# Side-chain replacements in a minibinder against a bacterial RNA-directed DNA polymerase

A phenylalanine juts from a helix of the target, a bacterial RNA-directed DNA polymerase, and the opening loop and first helix of a 93-residue minibinder gather around its ring. All structures and binding outcomes here are computational estimates, and none has been measured.

Target sequence: MNTDDPELALLRAEDRVLEIQTKLHRWARDDPHRQFGDLFNLVTDPAFLLVAWDRVRGNKGAKTAGVDGRTALSIVLRVGVEEFLDGLRASLKDRKFRPLPVRERMIPKPGGKLRRLGIATITDRVVQASVKLVLEPIFEADCAPRGADFTG

Starting binder: QSFFLNPDQIENVLGFFSSTNKSKIADELINIAKMVQSYLKSDDDDDEEAREKIKAKLDALYEKLQKEKLDEDVQIIISALFQMMWQELDENE

Folding the sequences together gives this model.
């Protein structure tokens, strides 16, 4: 598949993500007892993964390698964005993706400096950004009070 | 400051868990999210001792969940919820 226009692909992905986020927000706001099924399908959606990648690539930490030694730039140059995201999506759908999130904690050390306790891989950061894209509209919804009165 | 994790929505988000496992996990997560929300709303948000107590409860629950046999899709979503709460507590130190 030819991907010669990455700006257009990102714009289309952003439009799809926004459309879905708007629906999730509306559903969460309008139905305080709504059970959200199939959220994992959204996390693995190619548009969500592409937008998540763009957020991770644009963050200050994108130049900091995780434990696997890869940075966002090294993934672009050695693997390519499309192949990287296709492989990530396949890994998620195969249920072979089981990274525990590396907790980024600033721990005081002698001399007043802070030590970073761990750095998530770029792959893990993209997955977490995708989940955040799915969950943010749900959690930002203002809902009617739960426990509405029932006839008694 | 807005704490974007809404405790009332956590059970709805976890609705694809089996009903047996999700009620216990959801109750503990809801309680911790309420503690985070209360901490962030107080004028004493520089109370490092209170913040560290909440972090310890979150870490303890995370370790308990790592011992559970959760489906991988569920574990990915729960891990993101923990990361979001850790970020909120760290950003207000």
């Amino acid at each position: 598949m030819n991907t010669d226009d990455p700006e257009l692909a990102l714009l289309r992905a952003e439009d799809r993500v926004l459309e879905i986020q708007t629906k999730l927000h509306r559903w969460a706001r309008d139905d305080p007892h709504r059970q959200f099924g199939d959220l994992f399908n959204l996390v693995t959606d190619p548009a969500f993964l592409l937008v998540a990648w763009d957020r991770v690539r644009g963050n200050k930490g994108a130049k900091t390698a995780g434990v696997d030694g890869r940075t966002a730039l090294s993934i672009v140059l050695r693997v390519g964005v499309e192949e990287f995201l296709d492989g990530l999506r396949a890994s998620l759908k195969d249920r072979k993706f089981r990274p525990l999130p590396v907790r980024e904690r600033m721990i005081p050390k002698p001399g007043g400096k802070l030590r970073r306790l761990g750095i998530a891989t770029i792959t893990d950061r993209v997955v977490q950004a995708s989940v955040k894209l799915v969950l943010e509209p749900i959690f930002e919804a203002d809902c009617a009070p739960r426990g509405a009165d029932f006839t008694g | 400051q807005s704490f974007f994790l809404n405790p009332d929505q956590i059970e709805n988000v976890l609705g694809f868990f089996s009903s047996t496992n999700k009620s216990k996990i959801a109750d503990e997560l809801i309680n911790i999210a309420k503690m985070v929300q209360s901490y962030l709303k107080s004028d004493d948000d520089d109370d490092e001792e209170a913040r560290e107590k909440i972090k310890a409860k979150l870490d303890a629950l995370y370790e308990k969940l790592q011992k559970e046999k959760l489906d991988e899709d569920v574990q990915i979503i729960i891990s993101a919820l923990f990361q979001m709460m850790w970020q909120e507590l760290d950003e207000n130190e």

That phenylalanine is target F139. Binder helix 4 covers nearby nonpolar surface, including target F40, V131 and L135, while helix 3 reaches target P101. Each candidate is made from the parent, the best design so far, and succeeds it only if predicted to bind better.

## Candidate 1: N6→S

With N6→S in the opening loop, predicted binding is reduced. Asparagine rests against target F139, whereas the shorter serine finds no lasting partner. The binder also shifts, and its E72 loses a salt bridge to target R98, so the cost may extend beyond the loop. The parent stays.

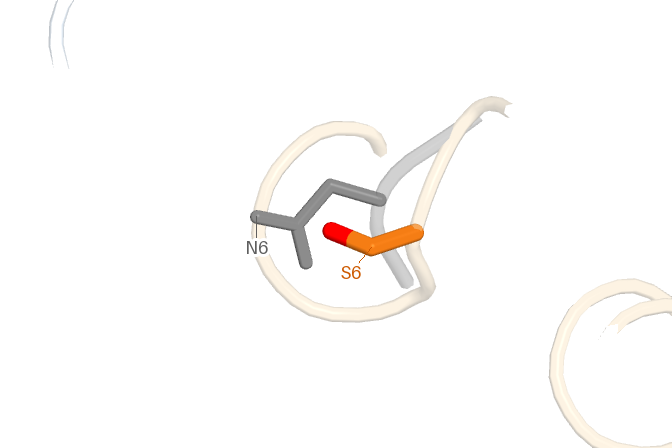
N6→S with the old binder laid onto the new pose, old side chain gray and new orange; target residues, blue in close-ups, are too distant to appear here. Throughout, dashed lines are the polar contacts of just the one model drawn; some don't hold up in repeat predictions, and the text doesn't count them.

## Candidate 2: Q75→S and S79→V

Pairing Q75→S with S79→V in helix 4 leaves predicted binding unchanged. Position 75 gives up its hydrogen bond to target R98, and position 79 trades packing against target P101 for glancing contact with P99 and Q128. The old contacts may be dispensable, or the effects may offset each other. Neither replacement is kept.

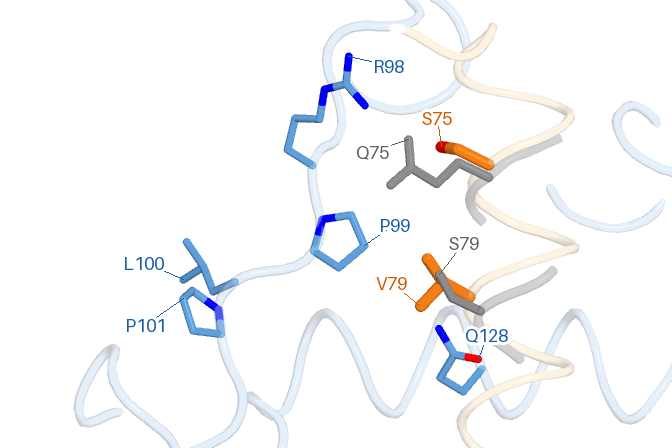
Q75→S and S79→V beside target R98, P99, P101 and Q128.

## Candidate 3: N12→Q and Q83→F

N12→Q in helix 1 and Q83→F in helix 4 bring a large predicted gain. Binder Q12 retains a hydrogen bond to the backbone of target P32, lets go of R34 and reaches F139. Binder F83 keeps the contact with target Q128 and adds V102 and A120, nonpolar neighbours that suit a ring better than an amide. The pose shifts too, bringing binder F3 against target L135 and binder F16 against target F139.

Better hydrophobic burial is a plausible cause, but neither replacement can be credited alone. Both enter the new parent.

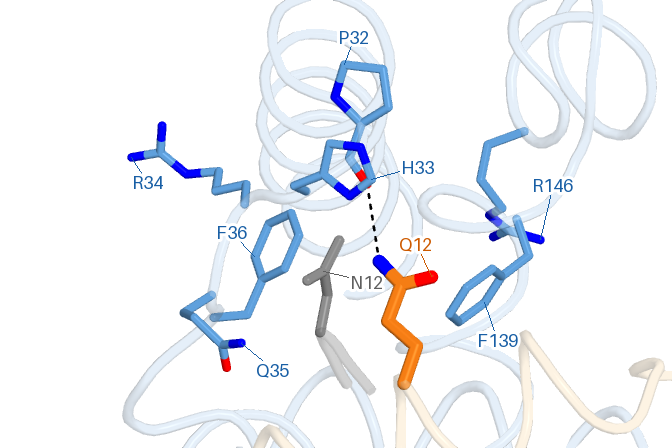
N12→Q among target P32, H33, R34 and F139.

## Candidate 4: F16→N

The helix 1 replacement F16→N is predicted to bind far worse. Phenylalanine spans target Q35, F36, L39 and F139. Asparagine still meets target Q35 and hydrogen-bonds to the F36 backbone, but that apparently cannot repay the lost nonpolar packing. The parent retains F16.

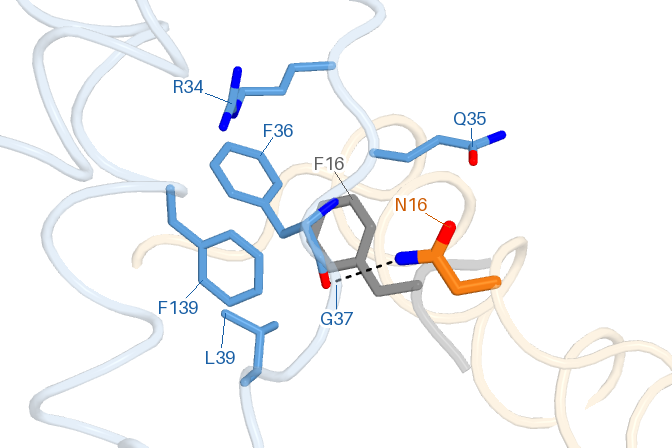
F16→N near target Q35, F36, L39 and F139.

## Candidate 5: F3→K and Q9→G

For F3→K in the opening loop with Q9→G in helix 1, the predicted effect is negative. Lysine forms salt bridges with target E136 and E140 but loses the ring's contact with L135. Glycine leaves target F139 and makes a backbone hydrogen bond to D142. As the pose shifts, binder L5, Q12 and F16 also leave target F139. Uncovering that ring probably outweighs the new polar bonds, and both replacements are dropped.

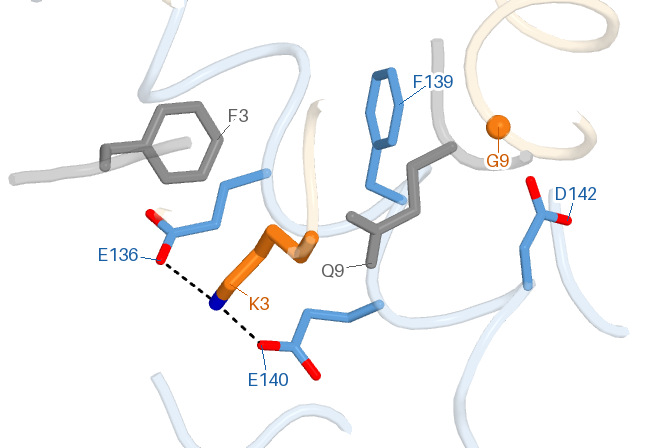
F3→K and Q9→G, with the old binder laid onto the new pose, beside target E136, F139, E140 and D142.

## Candidate 6: D59→Y

D59→Y in helix 3 improves predicted binding. Aspartate pairs with target R116 but also sits near the negative charge of E104. Tyrosine gives up the salt bridge, removes the repulsion and lies against target V102 and E104. Binder E52 also gains a hydrogen bond to the backbone of target R116. Charge relief and added packing may both contribute, and Y59 joins the parent.

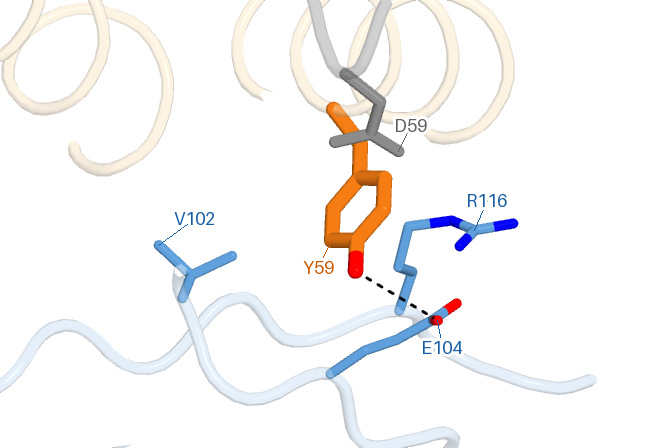
D59→Y beside target V102, E104 and R116.

## Candidate 7: L5→I

L5→I in the opening loop causes a large predicted loss. Both isomers touch target F139, so that contact alone does not explain it. Isoleucine branches closer to the backbone and may disturb its neighbours: binder F16 loses target Q35 and F139, and binder I76 loses target V127. Leucine stays.

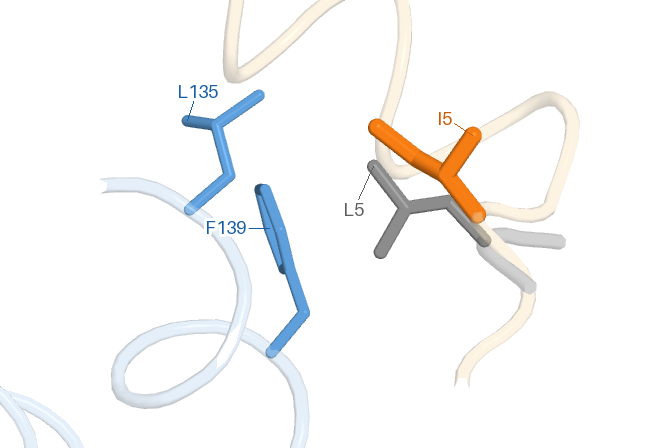
L5→I next to target L135 and F139.

## Candidate 8: D8→A and F16→Q

With D8→A and F16→Q in helix 1, the candidate is predicted to bind worse. Position 8 has no persistent target contact in either form. Glutamine at 16 exchanges the ring's broad packing for a hydrogen bond to the backbone of target F36, making it the likelier cause. The pair is set aside.

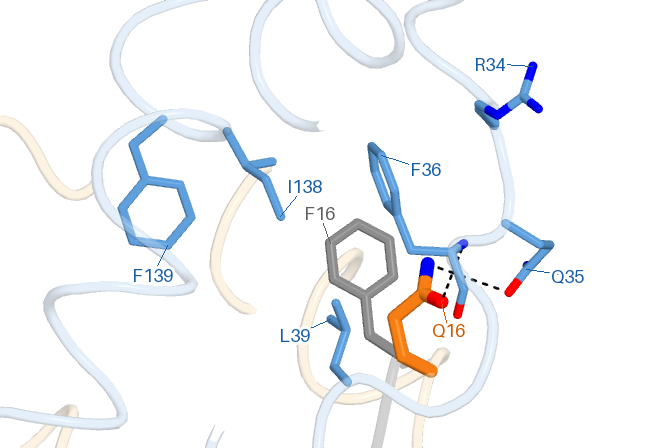
F16→Q near target Q35, F36, L39 and F139.

## Candidate 9: F16→Q

F16→Q alone reduces predicted binding, so a loss does not require D8→A. Glutamine again bonds to the backbone of target F36, and neighbouring binder F17 loses its hold on target L39 and F40. The ring seems to support the packing around it as well as its own, and it remains in the parent.

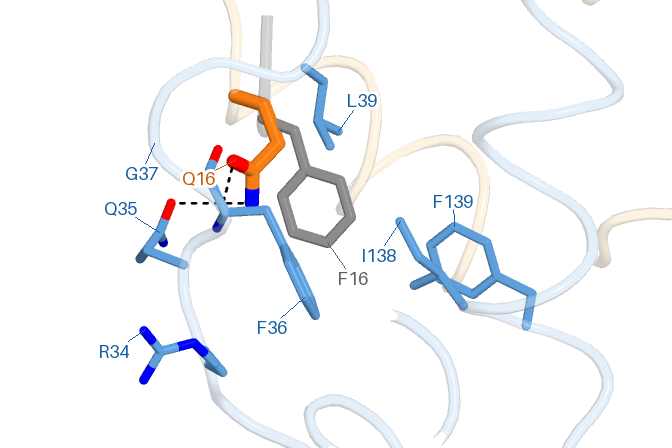
F16→Q among target F36, G37, L39, I138 and F139.

## Candidate 10: N6→S and D71→P

The loop replacements N6→S and D71→P have a neutral predicted effect. Neither position holds a steady target contact before or after. Unlike in candidate 1, binder N6 is already away from target F139, which may be why serine is tolerated here: a replacement's cost can depend on its parent. Neither is carried forward.

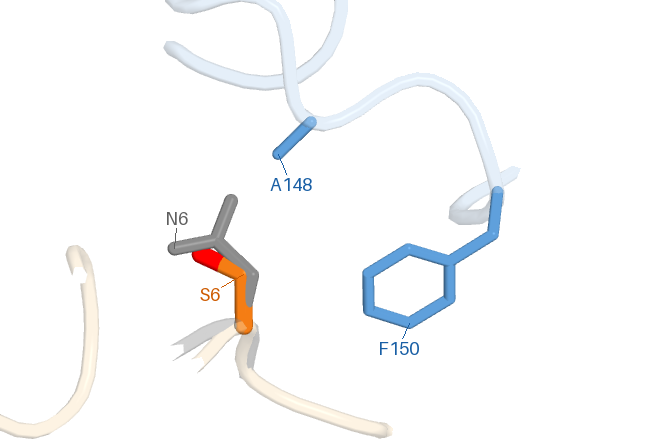
N6→S with target A148 and F150.

## Candidate 11: N6→S and K55→D

Combining N6→S with K55→D in helix 3 gives a predicted loss. Position 6 again has no regular partner. Aspartate at 55 turns a like-charge encounter with target R115 into a salt bridge, but the hydrogen bonds from binder K55 and E52 to the target R116 backbone disappear. Those bonds may matter more than matching charges, although K55→D is not tested alone. The parent stands.

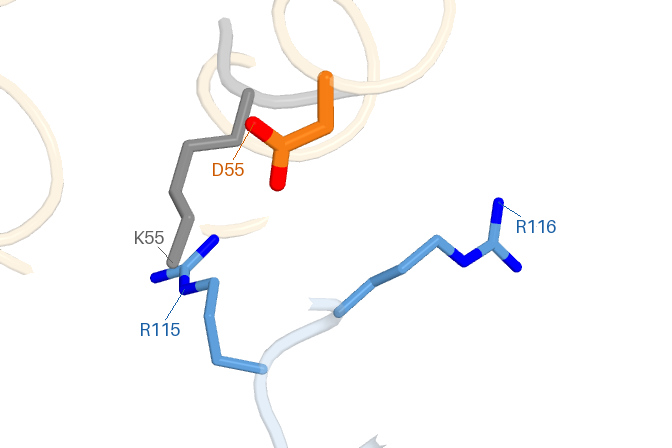
K55→D beside target R115 and R116.

## Candidate 12: F16→Q and Q75→E

When F16→Q is joined by Q75→E, predicted binding is greatly reduced. Binder Q16 touches only target F36. Glutamate at 75 converts a hydrogen bond with target R98 into a salt bridge while staying against P99. Binder L5 and Q12 both lose their packing with target F139, which may help explain a deeper loss than with F16→Q alone. Both replacements are discarded.

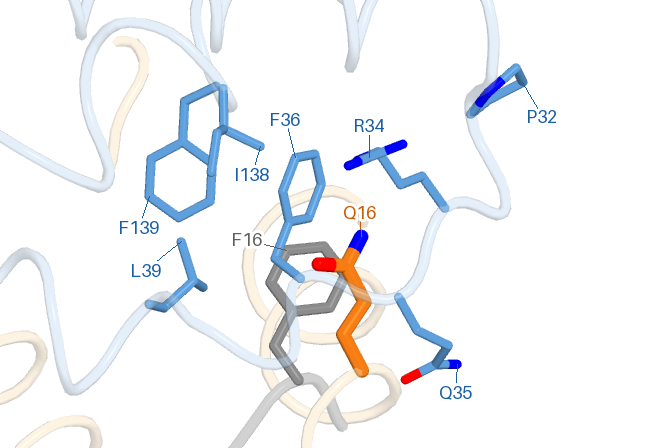
F16→Q near target P32, F36, L39 and F139.

## Candidate 13: F16→Q and S79→T

F16→Q together with S79→T has a strongly negative predicted effect. Glutamine meets target Q35 and F36 but misses L39 and F139. Threonine only grazes target P99 and Q128, where serine sits against P99. Its branched side chain may fit helix 4 poorly here, yet valine was tolerated in candidate 2, in a different background, so the extra loss lacks a clear explanation. The parent is retained.

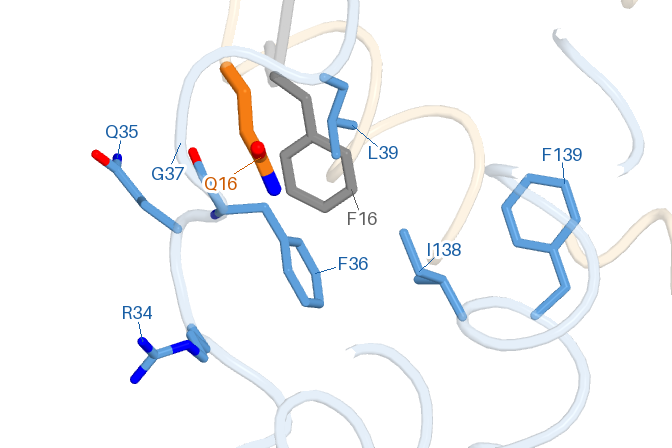
F16→Q beside target R34, Q35, F36, L39 and F139.

## Candidate 14: D8→A

With D8→A by itself, predicted binding is essentially unchanged. Neither side chain engages the target consistently, which agrees with F16→Q accounting for the result of candidate 8. The parent keeps D8.

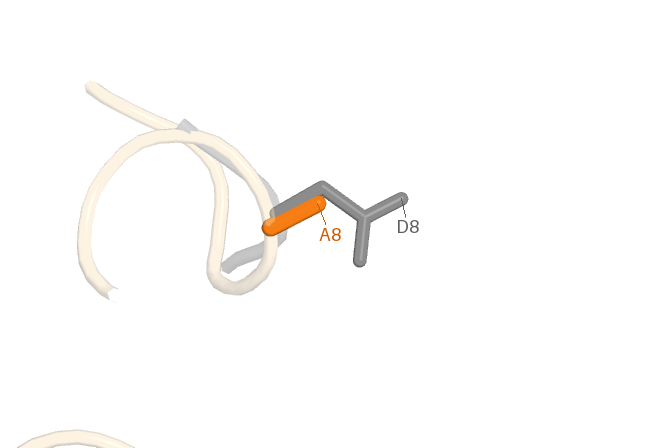
D8→A, with no target residue near enough to be drawn.

## Candidate 15: E72→Q and F83→E

A candidate carrying E72→Q and F83→E in helix 4 is predicted to bind worse. Glutamine at 72 preserves the hydrogen bonds to the target backbone at K96 and F97 and adds another at L92. Glutamate at 83 keeps target Q128 but loses V102 and A120. Putting a charge in place of a ring beside nonpolar residues is the more probable cause, though the effects are not separated. Neither is adopted.

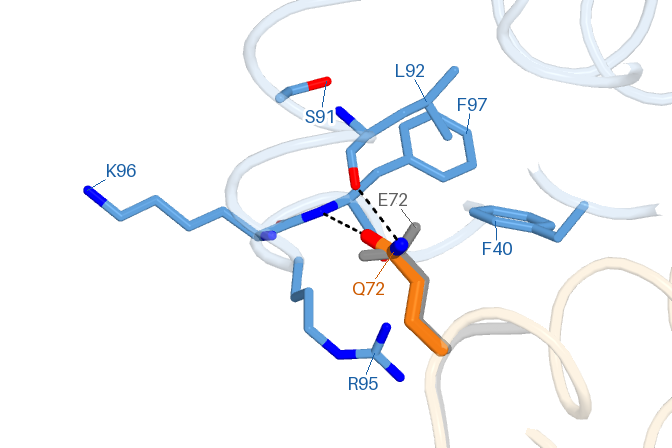
E72→Q among target L92, R95, K96 and F97.

## Candidate 16: A80→N

A80→N in helix 4 sharply reduces predicted binding. Alanine's methyl group nestles against target Q128 and V131. Asparagine merely brushes target D124 and Q128, and the binder takes a different pose, suggesting that a larger polar group does not fit where the helices meet. Alanine stays.

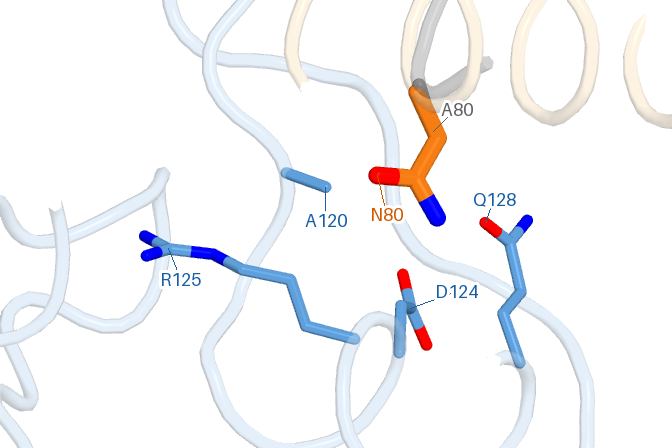
A80→N, with the old binder laid onto the new pose, near target A120, D124, R125 and Q128.

## The resulting design

Candidate 6 is the best overall. It carries N12→Q, D59→Y and Q83→F, has a confidently modelled interface and is predicted to bind far better than the starting binder.

Final sequence: QSFFLNPDQIEQVLGFFSSTNKSKIADELINIAKMVQSYLKSDDDDDEEAREKIKAKLYALYEKLQKEKLDEDVQIIISALFFMMWQELDENE

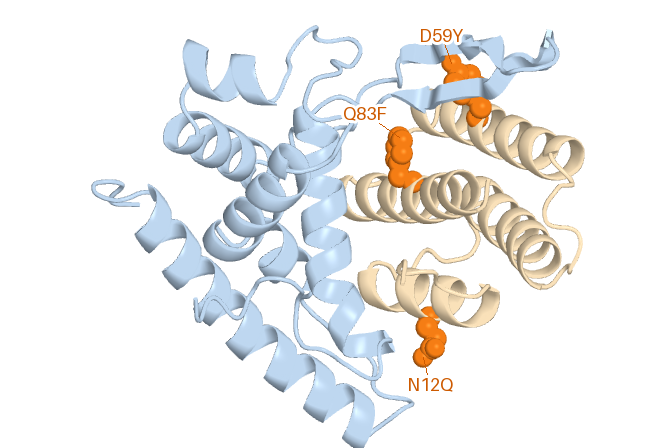
The whole final complex, target pale blue and binder pale orange, with side chains that differ from the start as orange spheres.

## What this target wants from a binder

The predictions favor a largely nonpolar collar around target F139, formed by binder F3, L5, V13 and F16 alongside Q9 and Q12. The clearest evidence supports phenylalanine at 16 and leucine's particular shape at 5. Around target V102, they favor aromatic side chains: tyrosine at binder position 59 and probably phenylalanine at 83, which is only ever changed in pairs. Binder position 80 appears to need a small side chain, and K55 and E52 seem worth keeping for their bonds to the target R116 backbone.

The predictions argue against amides at binder positions 16 and 80, isoleucine at 5, and acids at 59 and probably 83. Above all, they discourage trading fitted nonpolar packing for a new hydrogen bond or salt bridge.